Notes on a minibinder for the Odontoceti retroviral Env protein

The target in these notes is the endogenous retrovirus group FC1 Env polyprotein from Odontoceti, the toothed whales; the sequence used may be only one domain of it. The binder is a small helical protein of 88 residues. The structures and the effects on binding are all estimates from computer models, and none has been tested by experiment.

Target sequence: MLQVAGISLASPLVAAAIGGGALTHSVSTSRDLEQKLQLAIEASATSITSLQRQITSVARVALQNRRALDLLTADKGGTCLFLQEECCYYISETGVVEDNVDALRRLKEELQRRQRQSTSPIPDWWRSTLYTWLTPILGP

Starting binder sequence: LSEREMDRILDEIERRYDFSRDARIILRVGARFMRRYLSGRVREEVMRIFVRFTVKVYEENGGRLSLDDAYGIVELFLEFIEIIQRRQ

The predicted pose of the binder on its target:
């Protein structure tokens, strides 16, 4: 659900938002690991929503200006014919972005419900196995 | 390893192994989050180990990966990533 065909909304928008400070206040300890994941999910959704709002606002102003120019050049067939150019149009994917943000928020709520219902300790073999596999990276 | 390449690897793994839908989302979101705290060859190696470990848990569970398992895997990796970050 984070991957959208032809558009990787999570990749560039998440990178920009996190680089812009959404997660720069990251926790220095692993005291609350579930909060780290929930914060990452919410930060991604918030950043995507904010960027989409900015894009929509610019598009709205541009379309308003285009309508005014079409009215002013109506006797010439509109802006595009007056300028002898192909008409540009705006392709909105706002609905797809909103659906993906809603899916992320629903998943966050489901995770919160599951944590309240069940607390399963991590099996001992998970930690020992992972430590062994990460030893070349961790060093001595 | 770009985010597109990682997404493709995760897509291939998700097709090959029967993960729950919510587990797939958690693993994918977690993988992207973890990549932001790693760089270079360390990032590449840790993400490969993440994939390998996820498959290992699936196999040890008798061909299943629950949402709790996916969440636990991401939490454990975040703990080790913090350790790796401190040593750098």
């Amino acid at each position: 659900m984070l991957q959208v065909a032809g558009i990787s909304l999570a990749s560039p928008l998440v990178a920009a938002a996190i680089g812009g400070g959404a997660l720069t206040h990251s926790v220095s300890t692993s005291r609350d690991l579930e909060q780290k994941l929930q914060l990452a999910i919410e930060a991604s959704a918030t950043s995507i929503t904010s960027l989409q709002r900015q894009i929509t606002s610019v598009a709205r102003v541009a379309l308003q200006n285009r309508r005014a120019l079409d009215l002013l050049t109506a006797d010439k067939g509109g802006t595009c014919l007056f300028l002898q150019e192909e008409c540009c149009y705006y392709i909105s994917e706002t609905g797809v972005v909103e659906d993906n943000v809603d899916a992320l928020r629903r998943l966050k709520e489901e995770l919160q419900r599951r944590q309240r219902q069940s607390t399963s300790p991590i099996p001992d073999w998970w930690r020992s196995t992972l430590y062994t596999w990460l030893t070349p990276i961790l060093g001595p | 390893l770009s985010e597109r390449e990682m997404d493709r690897i995760l897509d291939e793994i998700e097709r090959r192994y029967d993960f729950s839908r919510d587990a797939r989302i958690i693993l994918r979101v977690g993988a992207r989050f973890m990549r932001r705290y790693l760089s270079g060859r360390v990032r590449e190696e840790v993400m490969r180990i993440f994939v390998r470990f996820t498959v290992k848990v699936y196999e040890e569970n008798g061909g299943r990966l629950s949402l709790d398992d996916a969440y636990g895997i991401v939490e454990l990796f975040l703990e080790f990533i913090e350790i790796i970050q401190r040593r750098q």

The starting binder was modeled with three of its four helices against the target. Binder helix 2 ran along a greasy strip, with D22, I25 and I26 at the target's L107 and V29 at its L37. Binder helix 3 lay over an aromatic patch: I49, R52, F53 and K56 all met the target's W133, while E45 sat by I137. Binder helix 4 lay between these regions, with Y71 and L78 near the target's L33, E34 and L37, and L76, F77 and F80 around L130. Binder helix 1 made no steady contact. Each trial below was built on the baseline, meaning the best design so far.

Trial 1. Mutant: D11E; predicted classification: affinity-neutral. The baseline stayed as it was. D11 sat on binder helix 1, away from the target, and E11 found no steady partner there either. The replacement kept the negative charge and only lengthened the side chain, so a small effect is unsurprising.

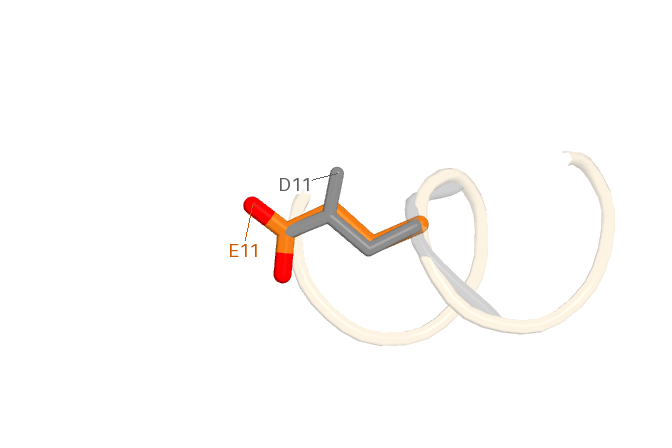
D11E with the old binder laid onto the new pose, old side chain in gray and new one in orange; no target residue (blue) is close enough to be drawn. The close-ups each come from a single predicted structure, whose polar contacts are dashed; only those that persist from model to model count as bonds in the text.

Trial 2. What was modeled in this case was R36Q/R87M, and it appeared to leave binding to the target unaffected. The baseline was kept. In it, the binder's R36 lay against the target's I18, and R87 reached the backbone of L138 with a hydrogen bond. The variant's placement could not be trusted, so the contacts do not explain why losing two positive charges cost so little.

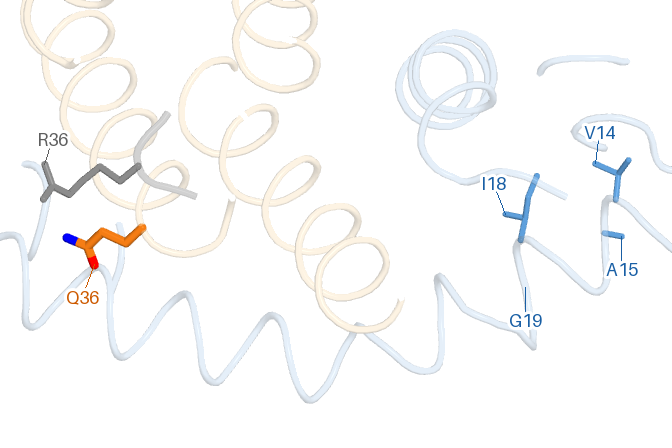
R36Q, with the target's V14, A15, I18 and G19.

Trial 3. Against the baseline, Y37D/R52K was predicted to leave the binder unchanged, and it was not carried forward. The binder's Y37 had touched the target's S26, a contact D37 did not replace. K52 still rested on W133, as R52 had, perhaps because both are long and positively charged. The binder also settled in a different pose, so the two effects cannot be separated.

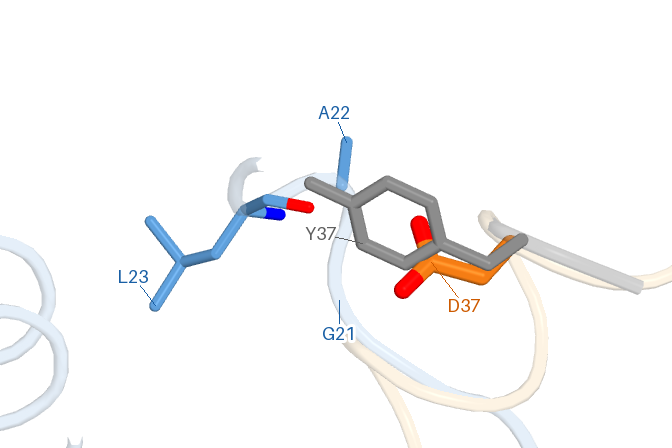
Y37D with the old binder laid onto the new pose, near the target's G21, A22 and L23.

Trial 4. Note re L67M/L78F: predicted to improve affinity for the target. This pair became the new baseline. On binder helix 4, L67 had touched the target's E110, and M67 reached L107 as well. L78 had met only L33, whereas F78 also covered S30 and E34. Larger nonpolar side chains probably buried more of the surface, but the trial does not show which replacement mattered more.

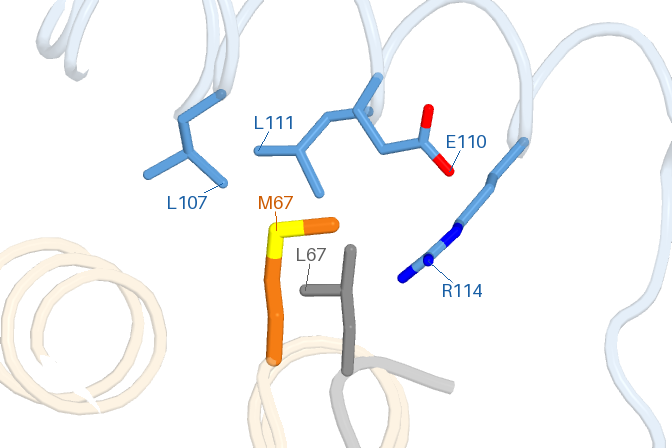
L67M, with the target's L107, E110, L111 and R114.

Trial 5. Engineered into the baseline, the K56Y replacement was predicted to loosen binding to the target, and the baseline stood. The binder's K56 had lain along the target's W125 and W133. An aromatic residue might seem natural beside tryptophans, yet the model offered no reliable placement for Y56. One possible reason is that a rigid ring fits less easily here than a flexible lysine chain.

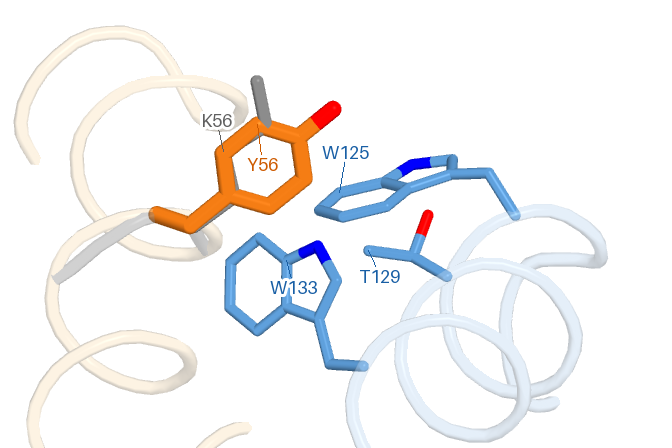
K56Y, the variant laid onto the earlier design's pose, with the target's W125, T129 and W133.

Trial 6. Mutant: V42L; predicted classification: affinity-reducing. The baseline was retained. V42, at the start of binder helix 3, had touched the target's I137. Leucine is just as greasy but larger, so the space may have been too tight for it. That remains a guess, since the variant's pose was not dependable.

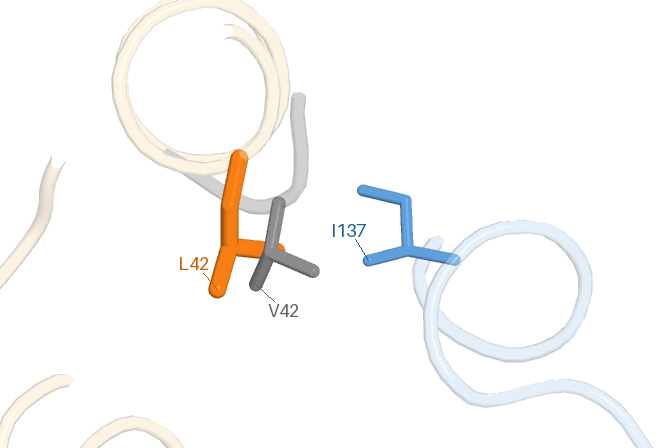
V42L, with the target's I137.

Trial 7. What was modeled here was I25L, and it appeared to impair binding to the target; the baseline was unchanged. The binder's I25 had sat against the target's L104 and L107. L25 held neither, the pose shifted, and F78 lost its contacts with S30 and E34. Isoleucine and leucine are equal in size and differ only in branching, so shape, rather than greasiness, was probably at issue.

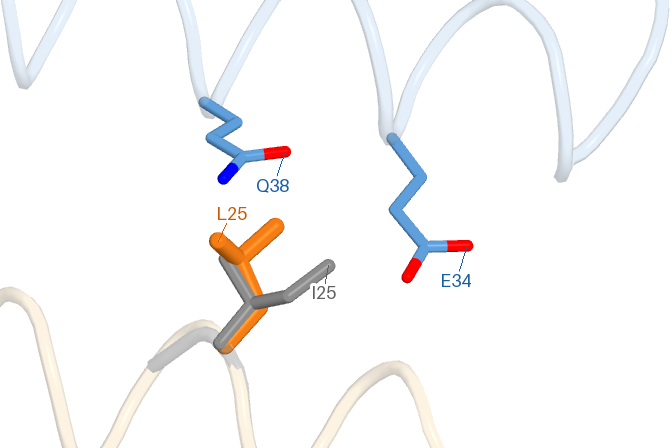
I25L with the old binder laid onto the new pose, near the target's E34 and Q38.

Trial 8. Against the baseline, F33Y was predicted to leave the binder neither better nor poorer, and the baseline was kept. On binder helix 2, F33 had covered the target's K36, L37 and A40. Y33 kept K36 and A40 but lost L37. The aromatic ring was still there, which may be why the added hydroxyl made little difference.

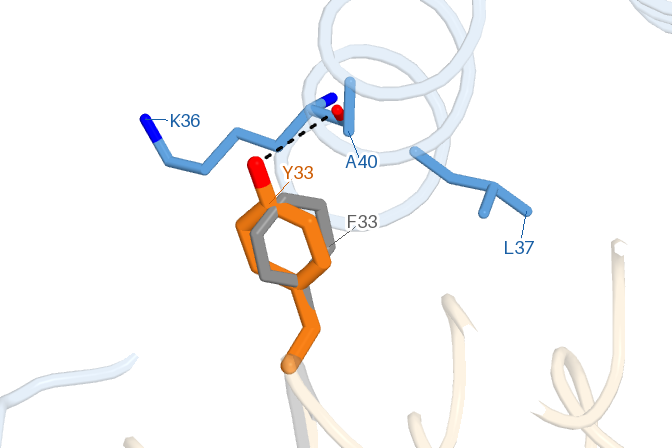
F33Y with the old binder laid onto the new pose, near the target's K36, L37 and A40.

Trial 9. Note re F78E: predicted to weaken affinity for the target. The baseline held. The binder's F78 had covered S30, L33 and E34 of the target. E78 put a negative charge where a greasy ring had been, close to the target's own acidic E34, and no believable pose came out. Lost nonpolar contact and like-charge repulsion would both fit the result.

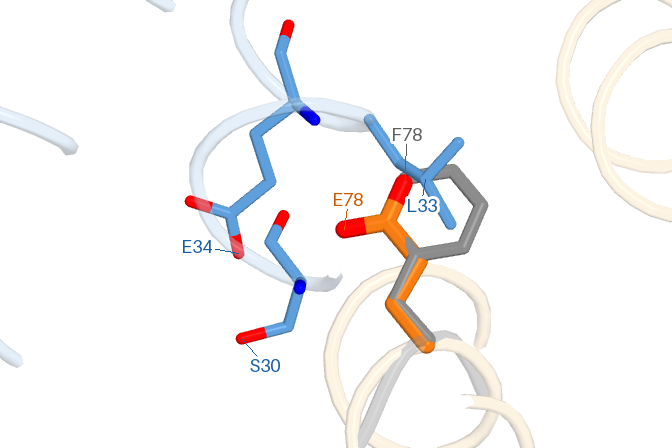
F78E, the variant laid onto the earlier design's pose, with the target's S30, L33 and E34.

Trial 10. Engineered into the baseline, the E75R replacement was predicted to tighten binding to the target, and it became the new baseline. The binder's E75 had been pressed against the target's E34, negative beside negative. R75 stayed in the same place but formed a salt bridge with E34. Turning a repulsion into an attraction is the likeliest reason for the gain.

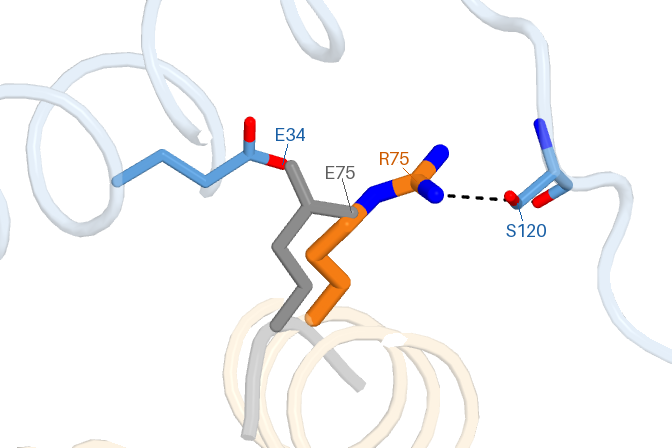
E75R, with the target's E34 and S120.

Trial 11. Mutant: E45R; predicted classification: affinity-enhancing. The baseline moved on to include it. The contacts at this position do not explain the gain, since both E45 and R45, on binder helix 3, rested on the target's I137. Elsewhere, the binder's R36 and Y37 gained hydrogen bonds to the backbone of G19 and I18, while R32 lost its own to L9.

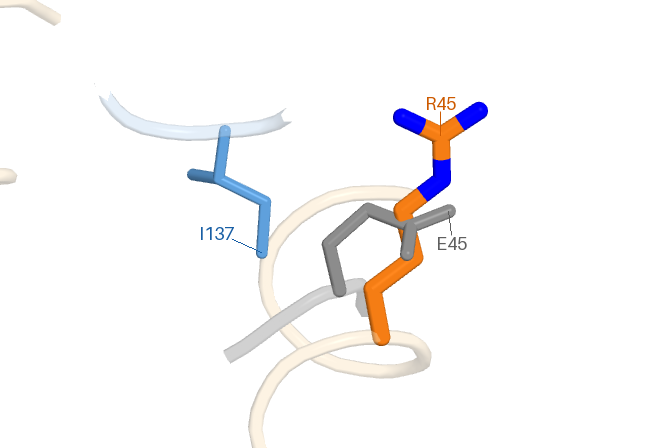
E45R, with the target's I137.

Trial 12. What was modeled was E82R, and it appeared to impair binding to the target, so the baseline remained. The binder's E82 had touched T29 and hydrogen-bonded to the backbone of S30. R82 still met T29, but its hydrogen bond moved to the backbone of S28. The bonds from R36 and Y37 to the backbone of G19 and I18 also disappeared, which may account for part of the loss.

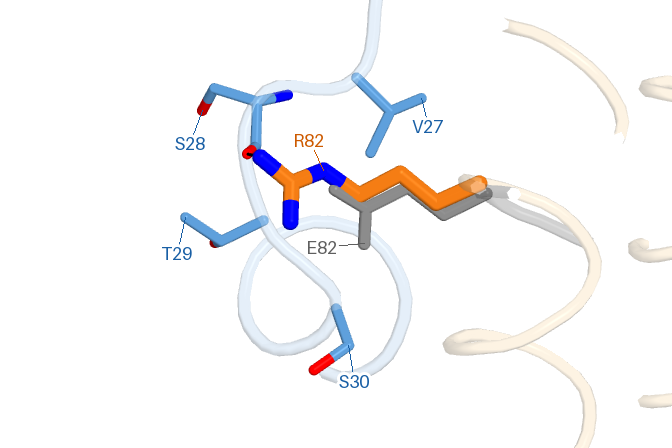
E82R, with the target's V27, S28, T29 and S30.

Trial 13. Against the baseline, F53N was predicted to leave a poorer binder, and it was set aside. F53, on binder helix 3, had been buried against the target's W126, T129, L130 and W133. N53 held none of them, and the pose shifted. A small polar side chain is a poor substitute for a ring on such a greasy, aromatic surface. A salt bridge between R75 and E34 appeared but evidently did not make up for it.

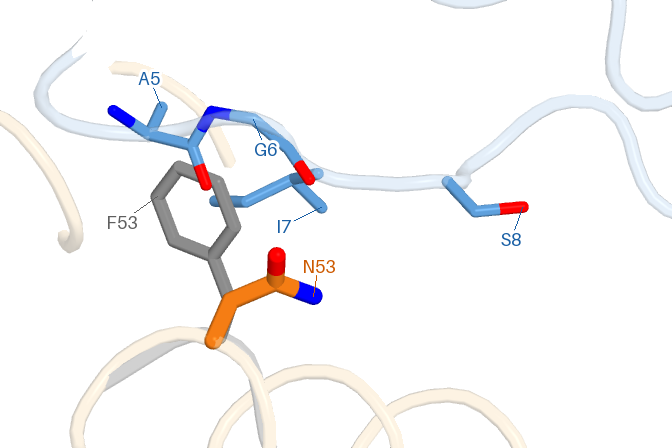
F53N with the old binder laid onto the new pose, near the target's A5, G6, I7 and S8.

Trial 14. Note re R21G/F78L: predicted to weaken affinity for the target. The baseline stood. Losing R21 removed a like charge near the target's R106, which on its own might have been expected to help. At the other site, F78 had covered S30, L33, E34 and L37, and L78 kept only L33. The shrunken contact is the more likely culprit, though the pair was not separated.

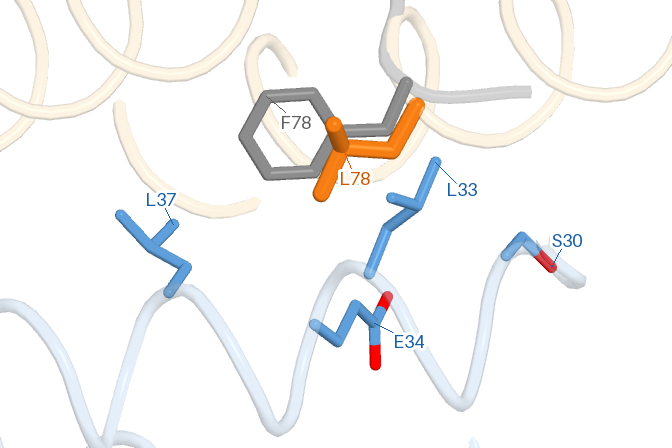
F78L, with the target's S30, L33, E34 and L37.

Trial 15. Engineered into the baseline, the F33I replacement was predicted to tighten binding to the target, and it was carried forward. The binder's F33 had met I18, L33, K36, L37 and A40. I33 kept I18, K36 and L37. Nearby, I25 gained I41, and R32 gained I18 and a hydrogen bond to the backbone of L9. A smaller greasy residue may have let its neighbors sit closer.

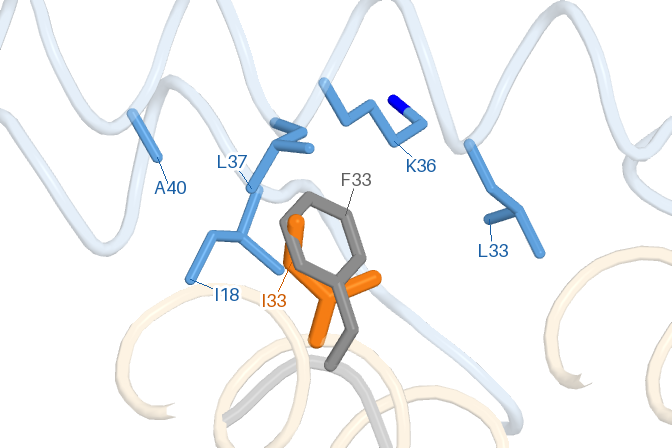
F33I, with the target's I18, L33, K36, L37 and A40.

Trial 16. Mutant: M67L/F78L; predicted classification: affinity-reducing, and by a wide margin. The baseline was kept. This pair restored the starting residues at both positions. L67 lost E110 and L111 of the target, and L78 lost S30 and E34. Less nonpolar surface in contact is the simplest reading, but the split between the two positions is unknown.

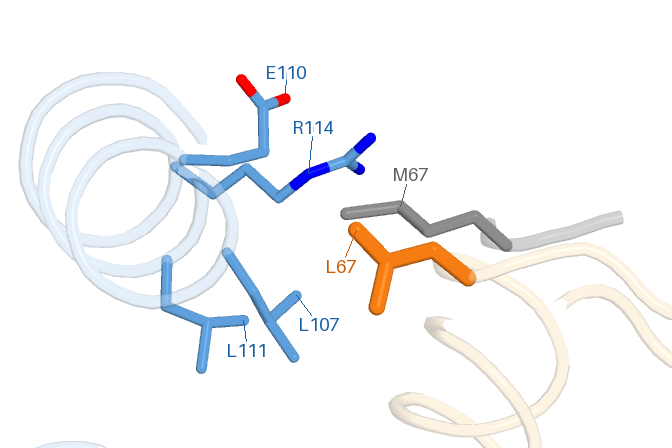
M67L, with the target's L107, E110, L111 and R114.

Trial 17. What was modeled was I49K, and it appeared to leave binding to the target unaffected, so the baseline did not change. K49 still lay on the target's W133 and L134, as I49 had on binder helix 3. The long carbon chain of lysine can cover a greasy surface much as isoleucine does, which would fit the result.

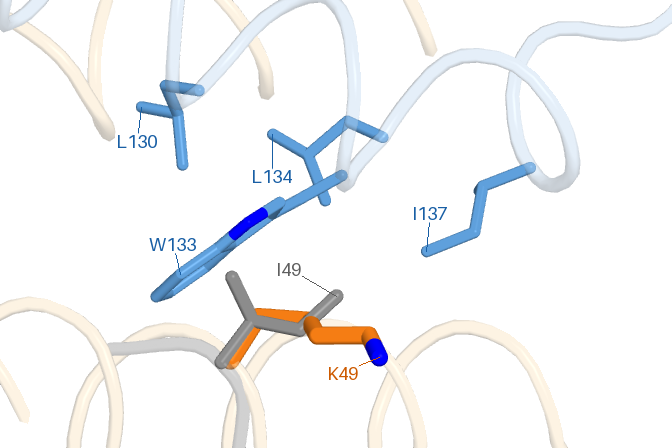
I49K, with the target's L130, W133, L134 and I137.

The best design overall was therefore the one from trial 15, carrying F33I, E45R, L67M, E75R and L78F. It was predicted to be a far better binder than the starting design.

Final binder sequence: LSEREMDRILDEIERRYDFSRDARIILRVGARIMRRYLSGRVRERVMRIFVRFTVKVYEENGGRLSMDDAYGIVRLFFEFIEIIQRRQ

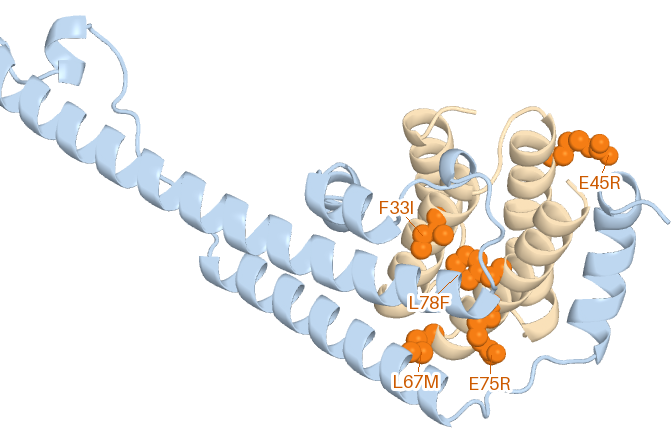
The whole final complex, target in pale blue and binder in pale orange, with the side chains that differ from the start as orange spheres.

What does this target want from a binder? The predictions favor a greasy helix 2, with isoleucine at 25 facing L104 and L107, and isoleucine at 33 near I18 and L37. Tyrosine at 33 did no harm but brought no gain. On helix 3, phenylalanine at 53 appears to anchor the tryptophan patch, with lysine at 56 beside it and valine at 42. Arginine at 45 was favored for reasons the contacts do not show.

On helix 4, position 78 calls for a large nonpolar side chain: phenylalanine arrived with a gain, glutamate lost, and leucine lost both times it was tried, though always with a partner. Methionine at 67 looks helpful but was never tested alone. Position 75, beside the acidic E34, favors a positive charge, while glutamate is preferred at 82.

The predictions advise against negative charge near E34, small polar residues on the tryptophan patch, and assuming that similar greasy residues are interchangeable. Positions 11 and 49 seemed tolerant. So did the pairs 36/87 and 37/52, but they were tested only in the starting design, before R36 and Y37 gained their later hydrogen bonds, so that tolerance may not carry over.